# Side-chain replacements in a minibinder against SmtB

The target was the transcriptional repressor SmtB from Chloroflexota.

Target sequence: MAKDKVTPAVASDLANLFDALSDPTRILIISALLDGEVGVSELVERLGLTKSAVSHQLRGLRDKRLIRTRKQGRNVFVCLDDDHVIELFKRGLDHVLHG

Starting binder sequence: SAADALMDEFSEKVDAMLEAWKGLSEEERAEMRESFIRVVRDFLEKAVRRGLKIDEFELFDMLMYYRDEFDLSEEEFAKVMRMAEEAKAALEAQ

Here is the predicted structure of the unmutated complex.
């Protein structure tokens, strides 16, 4: 059945998703966003990185469609872009913590 | 406050530019990026001239958002951030 078969294009996309998750710093960013939107400055404070470093990380994650940003007036928020990404991360986390 | 009013004016002006962004050609987008940088400079010069201390965290968050929305190059964003840092230093010296 076609839906059971991993095409080369699907294989590439899936590999890119896992590659994006294979960095401890990105894992910490995603972890900070599990409970909902976080302001960019709050994220900077939590991670203990420079504003520039966080901004570059977030741009990379946005380009991979793992996060999105939104603006409300002067406030900018970051959140995870896809419920499937959240579930994938949570299942991996559960495995590490309980497996 | 006067600082808050200036920030709102800046935000509203740039948000209006973004409403037009989607319909622009690449040449028009390049021109709009230059216009955005000019708008940032004008805003910062007003803040310095009026002695209005802008919330640096709110400004950083907005500039980062606009960097992504206008697809600014690394060099263009570095220029914007240098202008913001210079304005902060000028206000602190007053």
């Amino acid at each position: 059945m076609a839906k059971d078969k991993v095409t080369p294009a699907v294989a590439s996309d899936l590999a890119n998703l896992f590659d994006a998750l294979s960095d401890p710093t990105r894992i910490l960013i995603i972890s900070a966003l599990l409970d909902g939107e976080v302001g960019v400055s709050e994220l900077v404070e939590r991670l203990g990185l420079t504003k520039s470093a966080v901004s570059h990380q977030l741009r990379g994650l946005r380009d991979k469609r793992l996060i999105r940003t939104r603006k409300q007036g002067r406030n900018v928020f970051v959140c995870l872009d896809d419920d499937h990404v959240i579930e994938l991360f949570k299942r991996g986390l559960d495995h590490v913590l309980h497996g | 406050s006067a600082a808050d009013a200036l920030m709102d004016e800046f935000s509203e002006k740039v948000d209006a530019m973004l409403e037009a962004w989607k319909g622009l050609s690449e040449e028009e987008r390049a021109e709009m990026r230059e216009s955005f940088i000019r708008v940032v400079r004008d805003f910062l010069e007003k803040a310095v001239r009026r002695g209005l201390k802008i919330d640096e965290f709110e400004l950083f968050d907005m500039l980062m958002y606009y960097r992504d929305e206008f697809d600014l190059s690394e060099e263009e964003f570095a220029k914007v951030m240098r202008m913001a840092e210079e304005a902060k230093a000028a206000l602190e010296a007053q």

All structures and binding outcomes described here were predicted by computation, not measured.

## 1. Phenylalanine 57 to leucine

Phe57, in the binder's third helix, rested against target Lys51. With leucine there, predicted affinity was higher, and this mutant became the running best. Leu57 only grazed target Ser41 and Lys51, but binder Met64 gained contact with target Leu58, and binder Asp68 exchanged its salt bridge to target Arg62 for a backbone hydrogen bond. The smaller side chain may have let the helix settle differently.

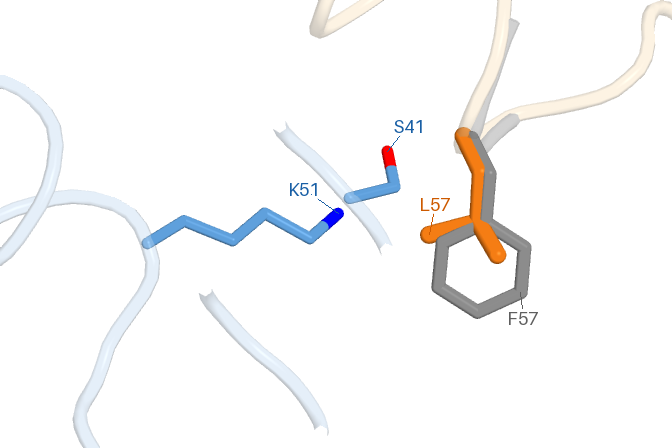
Phenylalanine 57 (gray, old) to leucine (orange, new), with target Ser41 and Lys51 in blue. Here and below, any dashes link polar atoms that lie close in one sampled model; only those that persist from model to model count as bonds in the text.

## 2. Arginine 67 to glycine

Binder Arg67 hydrogen-bonded to the side chain and backbone of target Ser55 and lay against the like-charged target Arg59. The predicted effect of glycine was strongly negative. No reliable binding arrangement emerged. In this design, the bonds to Ser55 may have been an important anchor.

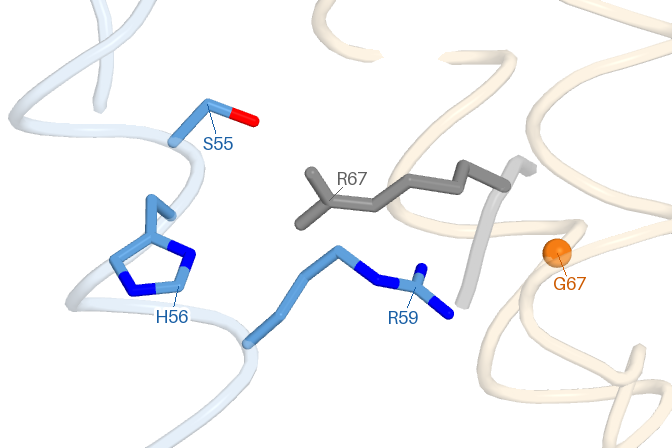
Arginine 67 to glycine, with target Ser55, His56 and Arg59.

## 3. Aspartate 61 to leucine

Binder Asp61 touched target Val40 and Val76 and hydrogen-bonded to target Ser41. Leucine gave lower predicted affinity. It reached target Val40, Leu58 and Val76, but the binder shifted, gaining some contacts while its Phe60 and Met64 lost others. The added hydrophobic contact apparently did not repay these losses and the missing hydrogen bonds.

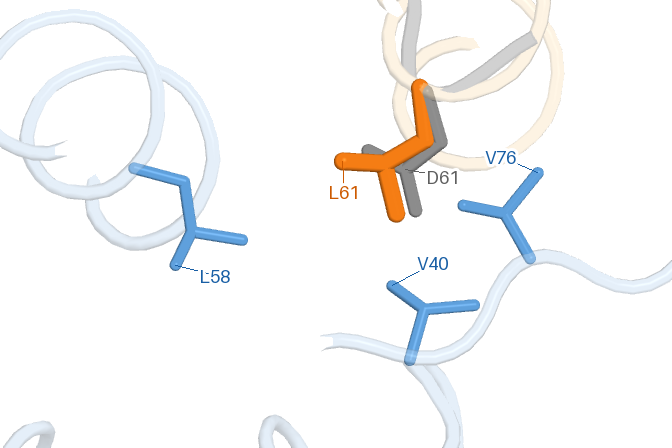
Aspartate 61 to leucine, with the old binder overlaid on the new pose beside target Val40, Leu58 and Val76.

## 4. Methionine 62 to phenylalanine

Binder Met62 lay against target Lys71 and Arg74. The replacement had a negative predicted effect. Phe62 kept both contacts and added target Val76, but binder Tyr66 lost its hydrogen bond to Lys71. A rigid ring may fit beside these long side chains less easily than flexible methionine.

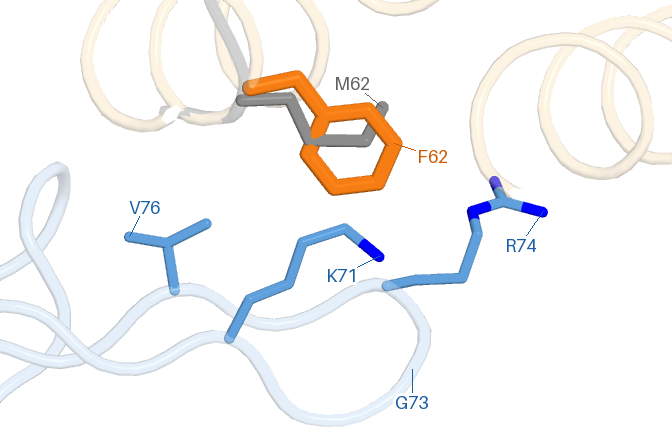
Methionine 62 to phenylalanine, with target Lys71, Gly73, Arg74 and Val76.

## 5. Aspartate 71 to tyrosine

Asp71, in a binder loop, formed a salt bridge with target Arg59. Predicted affinity was lower with tyrosine. The new ring found no lasting partner, and binder Asp68 lost its backbone hydrogen bond to target Arg62. Removing a negative charge near these arginines probably explained the cost.

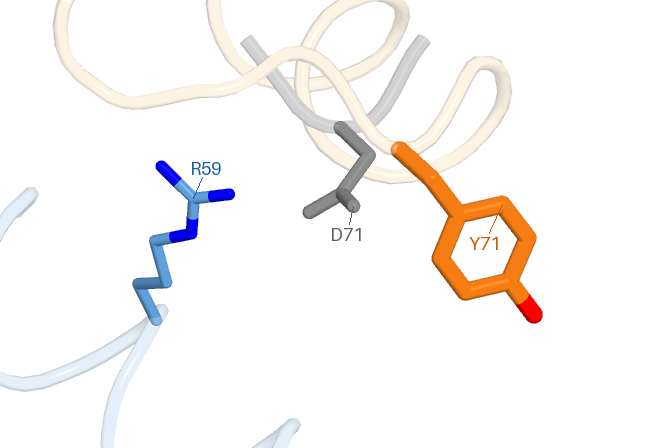
Aspartate 71 to tyrosine, with target Arg59.

## 6. Arginine 67 to lysine and glutamate 74 to aspartate

Binder Arg67 hydrogen-bonded to target Ser55, while Glu74, in the binder's fourth helix, paired with target Arg59. Together the replacements had a negative predicted effect. Lys67 lost the Ser55 bonds yet stayed near the positive Arg59, and Asp74 made no stable contact. Both charges were preserved, so reach and geometry likely mattered, although the two effects could not be separated.

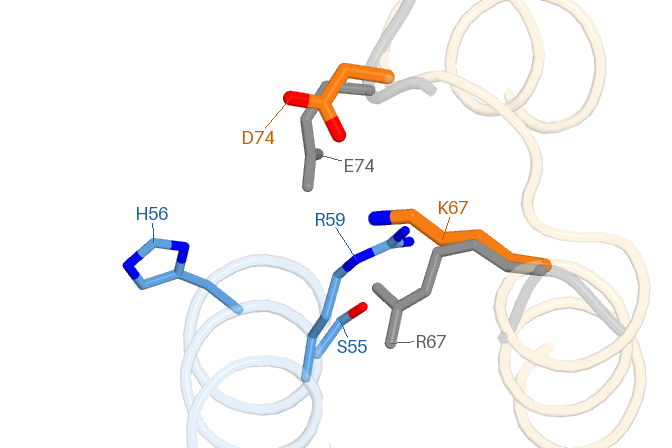
Arginine 67 to lysine and glutamate 74 to aspartate, with target Ser55, His56 and Arg59.

## 7. Aspartate 61 to leucine and tyrosine 66 to glutamine

Binder Asp61 contacted target Val40, Ser41 and Val76, and binder Tyr66 both leaned on and hydrogen-bonded to target Lys71. Predicted affinity was far lower for this mutant, and the complex could not be modelled with confidence. Leu61 alone had cost less, suggesting that losing the aromatic ring at 66 added to the damage.

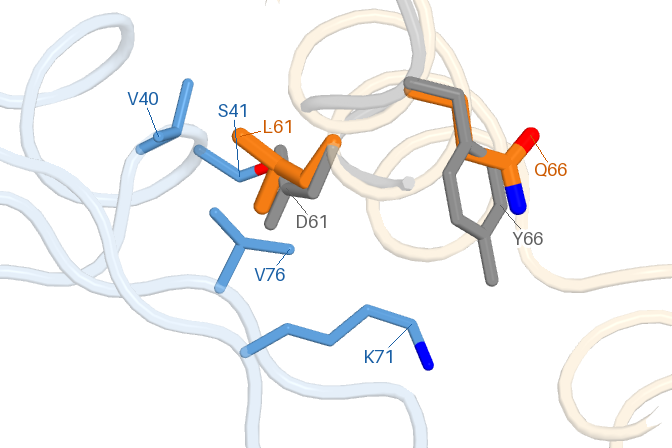
Aspartate 61 to leucine and tyrosine 66 to glutamine, overlaid on the earlier pose with target Val40, Ser41, Lys71 and Val76.

## 8. Tyrosine 65 to glutamate

Binder Tyr65 lay across the target's strand residues Arg70, Lys71 and Val76. Glutamate made predicted affinity much lower and left the binder without a convincing placement. Despite its positive residues, this surface seemed to need a broad ring more than an opposite charge.

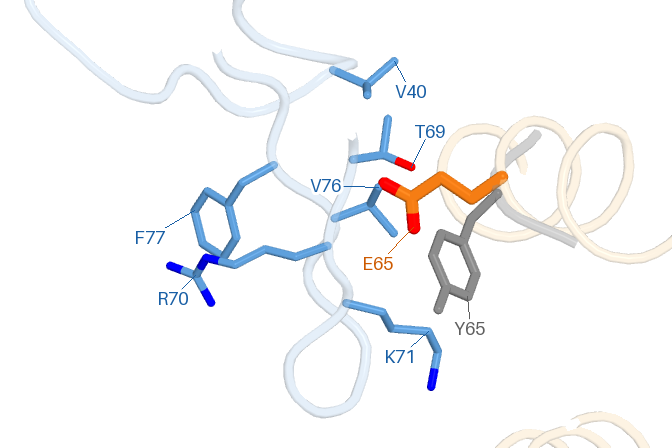
Tyrosine 65 to glutamate, overlaid on the earlier pose with target residues including Thr69, Arg70, Lys71 and Val76.

## 9. Glutamate 74 to methionine

Binder Glu74 made a salt bridge with target Arg59. The predicted effect of methionine was negative. Met74 had no persistent target contact, binder Arg67 lost its bond to the backbone of target Ser55, and binder Glu69 lost its bridge to target Arg62. Taken with mutant 6, this suggested that position 74 needed both charge and length in this pose.

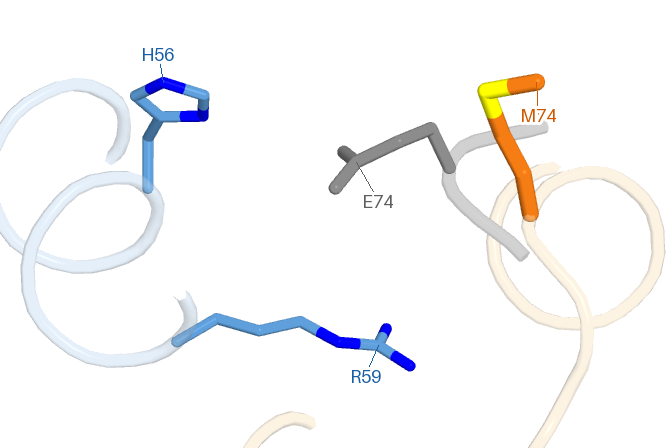
Glutamate 74 to methionine, with target His56 and Arg59.

## 10. Arginine 67 to aspartate and leucine 72 to isoleucine

Binder Arg67 touched target Ser55 and Arg59, and the binder's loop residue Leu72 made a backbone hydrogen bond to Arg59. The pair of replacements gave lower predicted affinity. Ile72 kept that bond, and Asp67 formed salt bridges with target Arg59 and Arg62. However, binder Asp61 parted from target Val40, and binder Met62 and Tyr66 lost interactions with target Lys71. The new charge pairs may have come at the expense of fit elsewhere, though neither replacement was tested alone.

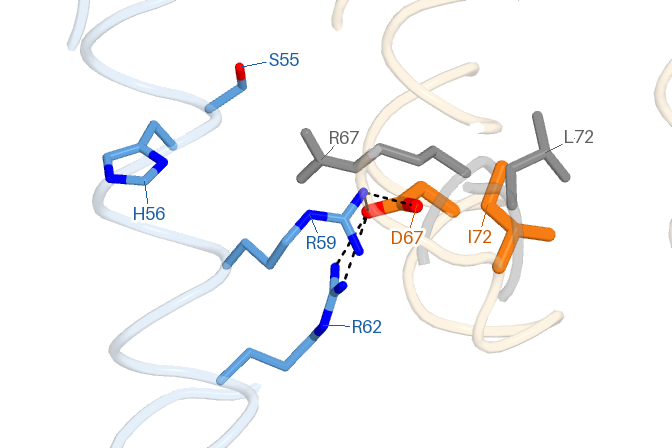
Arginine 67 to aspartate and leucine 72 to isoleucine, with target Ser55, His56, Arg59 and Arg62.

## 11. Phenylalanine 60 to asparagine

Binder Phe60 covered Lys51 and Ser55 on a target helix. With asparagine, the predicted effect was large and negative. No dependable model of the complex resulted, plausibly because a small polar side chain could not supply the ring's packing surface.

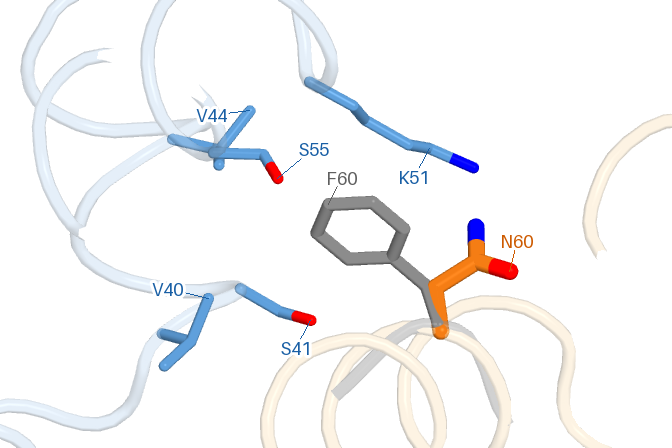
Phenylalanine 60 to asparagine, overlaid on the earlier pose with target Val40, Ser41, Val44, Lys51 and Ser55.

## 12. Glutamate 69 to proline

Glu69, late in the binder's third helix, paired with target Arg62. Predicted affinity was far lower with proline, and the binder's position became uncertain. Besides removing the charge, proline lacks the backbone amide hydrogen used in helical bonding, so it may have distorted the main binding helix.

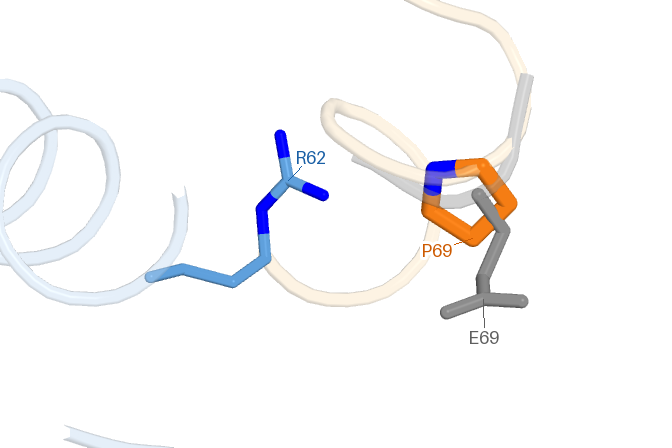
Glutamate 69 to proline, with target Arg62.

## 13. Aspartate 61 to methionine and tyrosine 66 to tryptophan

Binder Asp61 met target Val40, Ser41 and Val76, while binder Tyr66 hydrogen-bonded to target Lys71. The predicted effect was positive, and both replacements entered the running best.

Met61 nestled against target Val40, Leu58 and Val76, and Trp66 lay on Lys71 without the hydrogen bond. The binder shifted: its Asp55 paired with target Lys51, its Leu57 reached Val40, and its Phe60 moved from Lys51 to target Arg59. Leu61 had touched the same hydrophobic patch without benefit, so the gain could have reflected methionine's flexibility, tryptophan's larger ring, or both.

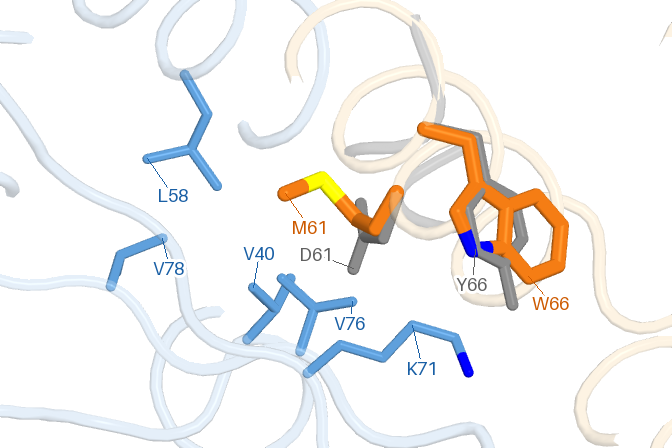
Aspartate 61 to methionine and tyrosine 66 to tryptophan, with the old binder overlaid on the new pose beside target Val40, Leu58, Lys71, Val76 and Val78.

## 14. Leucine 57 to phenylalanine

Binder Leu57 now touched target Val40 and Lys51. Restoring phenylalanine gave higher predicted affinity, making this mutant the running best. The ring contacted target Val40, Val44, Lys51 and Ser55, and binder Met64 gained contact with target Leu58. The shifted pose apparently offered the ring a fuller site than it had occupied at the start, reversing the preference seen in mutant 1.

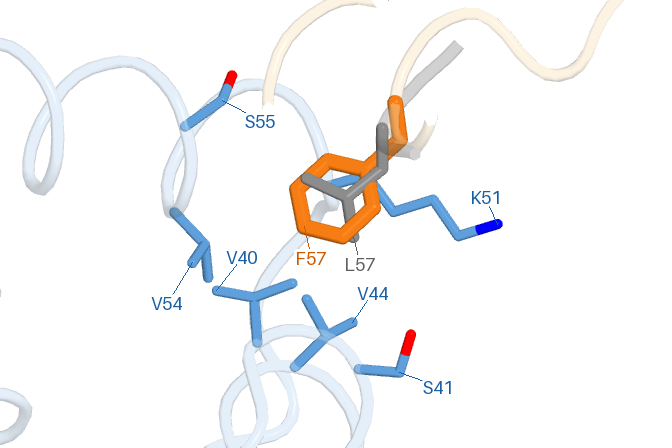
Leucine 57 to phenylalanine, with target Val40, Ser41, Val44, Lys51, Val54 and Ser55.

## 15. Arginine 67 to leucine

Binder Arg67 now formed a salt bridge with target Asp63 while sitting near target Arg59 and Arg62. Leucine had a negative predicted effect. It found no stable partner, binder Met64 lost contact with Arg59, and binder Glu74 paired with Arg62 but approached the like-charged Asp63. The cost may have come from these rearrangements and an unpartnered hydrophobic group, rather than simply from the lost bridge.

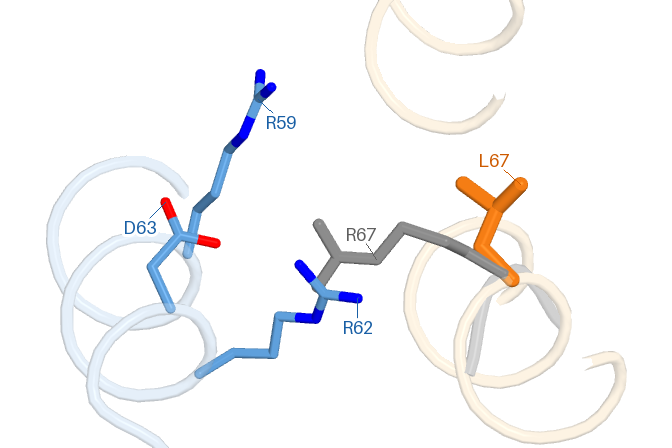
Arginine 67 to leucine, with target Arg59, Arg62 and Asp63.

## 16. Glutamate 34 to alanine

Glu34, in the binder's second helix, had no lasting contact with the target. Predicted affinity was essentially unchanged with alanine, and the running best was kept. Ala34 also stayed clear of the target, which probably explained the indifference.

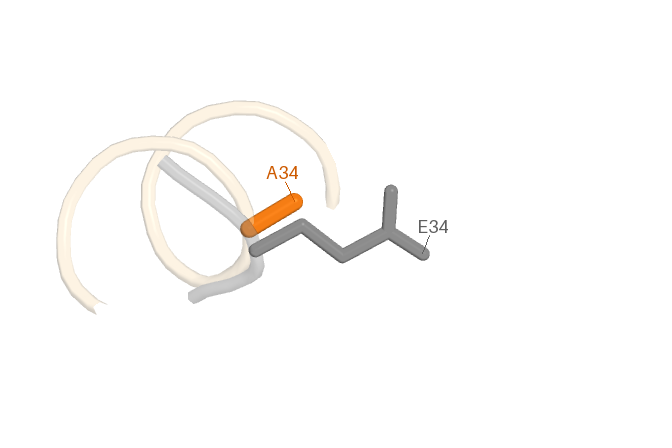
Glutamate 34 to alanine, with no target residue near enough to draw.

## 17. Phenylalanine 60 to isoleucine

Binder Phe60 rested on target Ser55 and Arg59. The isoleucine mutant had lower predicted affinity. Ile60 merely brushed Ser55, and binder Met61 traded target Leu58 for Ser55. Alongside mutant 11, this suggested that the site needed the ring's reach as well as hydrophobic character.

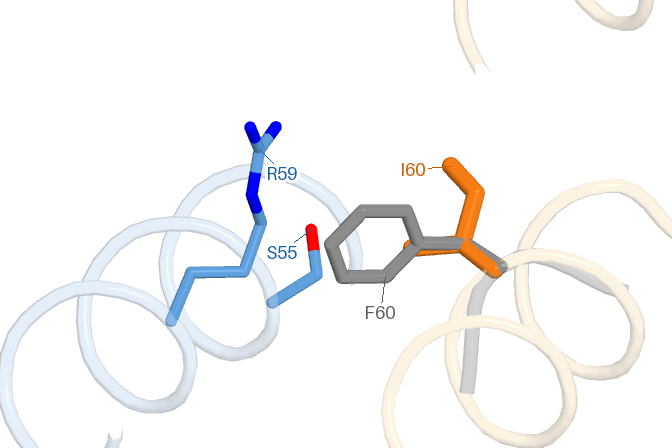
Phenylalanine 60 to isoleucine, with target Ser55 and Arg59.

## 18. Serine 25 to aspartate

Ser25 sat in a binder loop with no regular target partner. The predicted effect of aspartate was neutral, and it was not carried forward. Asp25 found no partner either, so its charge was presumably too remote to matter.

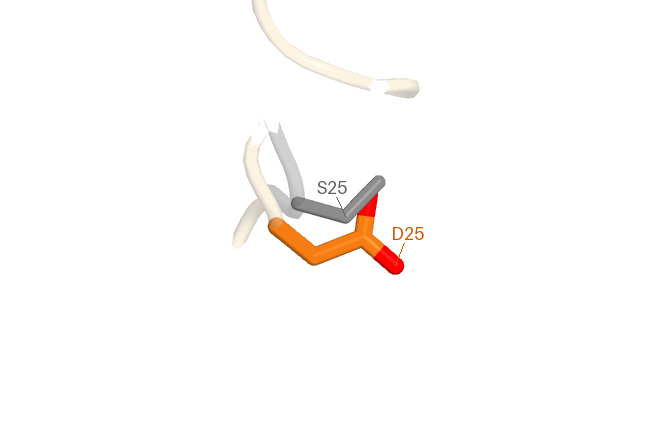
Serine 25 to aspartate, with no target residue close enough to show.

## 19. Arginine 67 to glycine

In the running best, binder Arg67 still paired with target Asp63 near target Arg59 and Arg62. Glycine left predicted affinity about the same and was not adopted. Gly67 scarcely reached Arg62. Binder Phe77 and Met81 gained contacts with Arg62 and Arg59 respectively, while binder Phe60 lost its packing and binder Met61 traded target Leu58 for Ser55. These changes may have balanced out, and unlike in mutant 2, the arginine had no bonds to target Ser55 to lose.

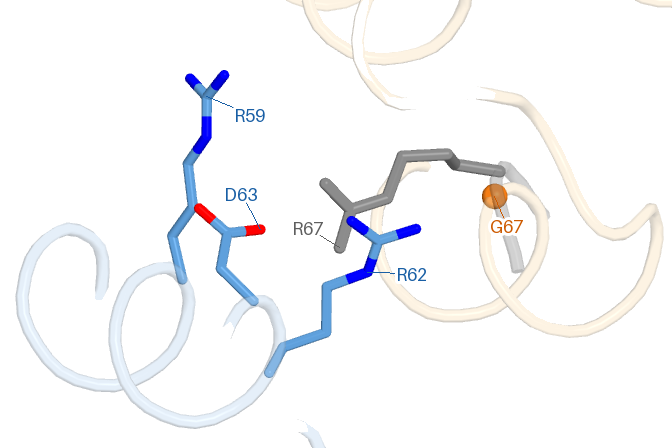
Arginine 67 to glycine, with target Arg59, Arg62 and Asp63.

## The final design and what the predictions favored

Mutant 14 was the overall best, with far higher predicted affinity than the start. Because position 57 had returned to phenylalanine, its only net replacements were aspartate 61 to methionine and tyrosine 66 to tryptophan.

Final binder sequence: SAADALMDEFSEKVDAMLEAWKGLSEEERAEMRESFIRVVRDFLEKAVRRGLKIDEFELFMMLMYWRDEFDLSEEEFAKVMRMAEEAKAALEAQ

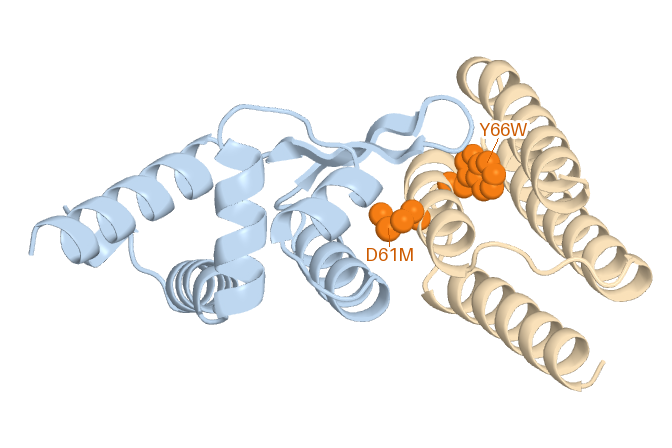
The whole final complex, with the target pale blue, the binder pale orange and the side chains that differ from the start as orange spheres.

The predictions favored a third helix with large hydrophobic and aromatic side chains. Binder Phe57, Met61 and Met64 together covered target Val40, Val44, Leu58 and Val76, while binder Phe60 lay over target Ser55 and Arg59. Around target Lys71, the preferred binder residues were flexible Met62 and aromatic Tyr65 and Trp66, although Trp66 was only tested together with Met61.

Acidic binder residues bordered this core in the final model. Asp4, Asp8 and Glu58 paired with target Arg74, Asp15 with target Lys71, Asp55 with target Lys51, and Asp68 with target Arg62, though none was tested by replacement. The earlier pose also favored keeping binder Asp71 and Glu74 near target Arg59.

The predictions argued against giving up the rings at binder positions 60 and 65, placing phenylalanine at 62 or proline at 69, and adding salt bridges at the cost of packing. Preferences at 57 and 67 depended on the rest of the design, so such positions were worth testing again once the modelled pose had moved.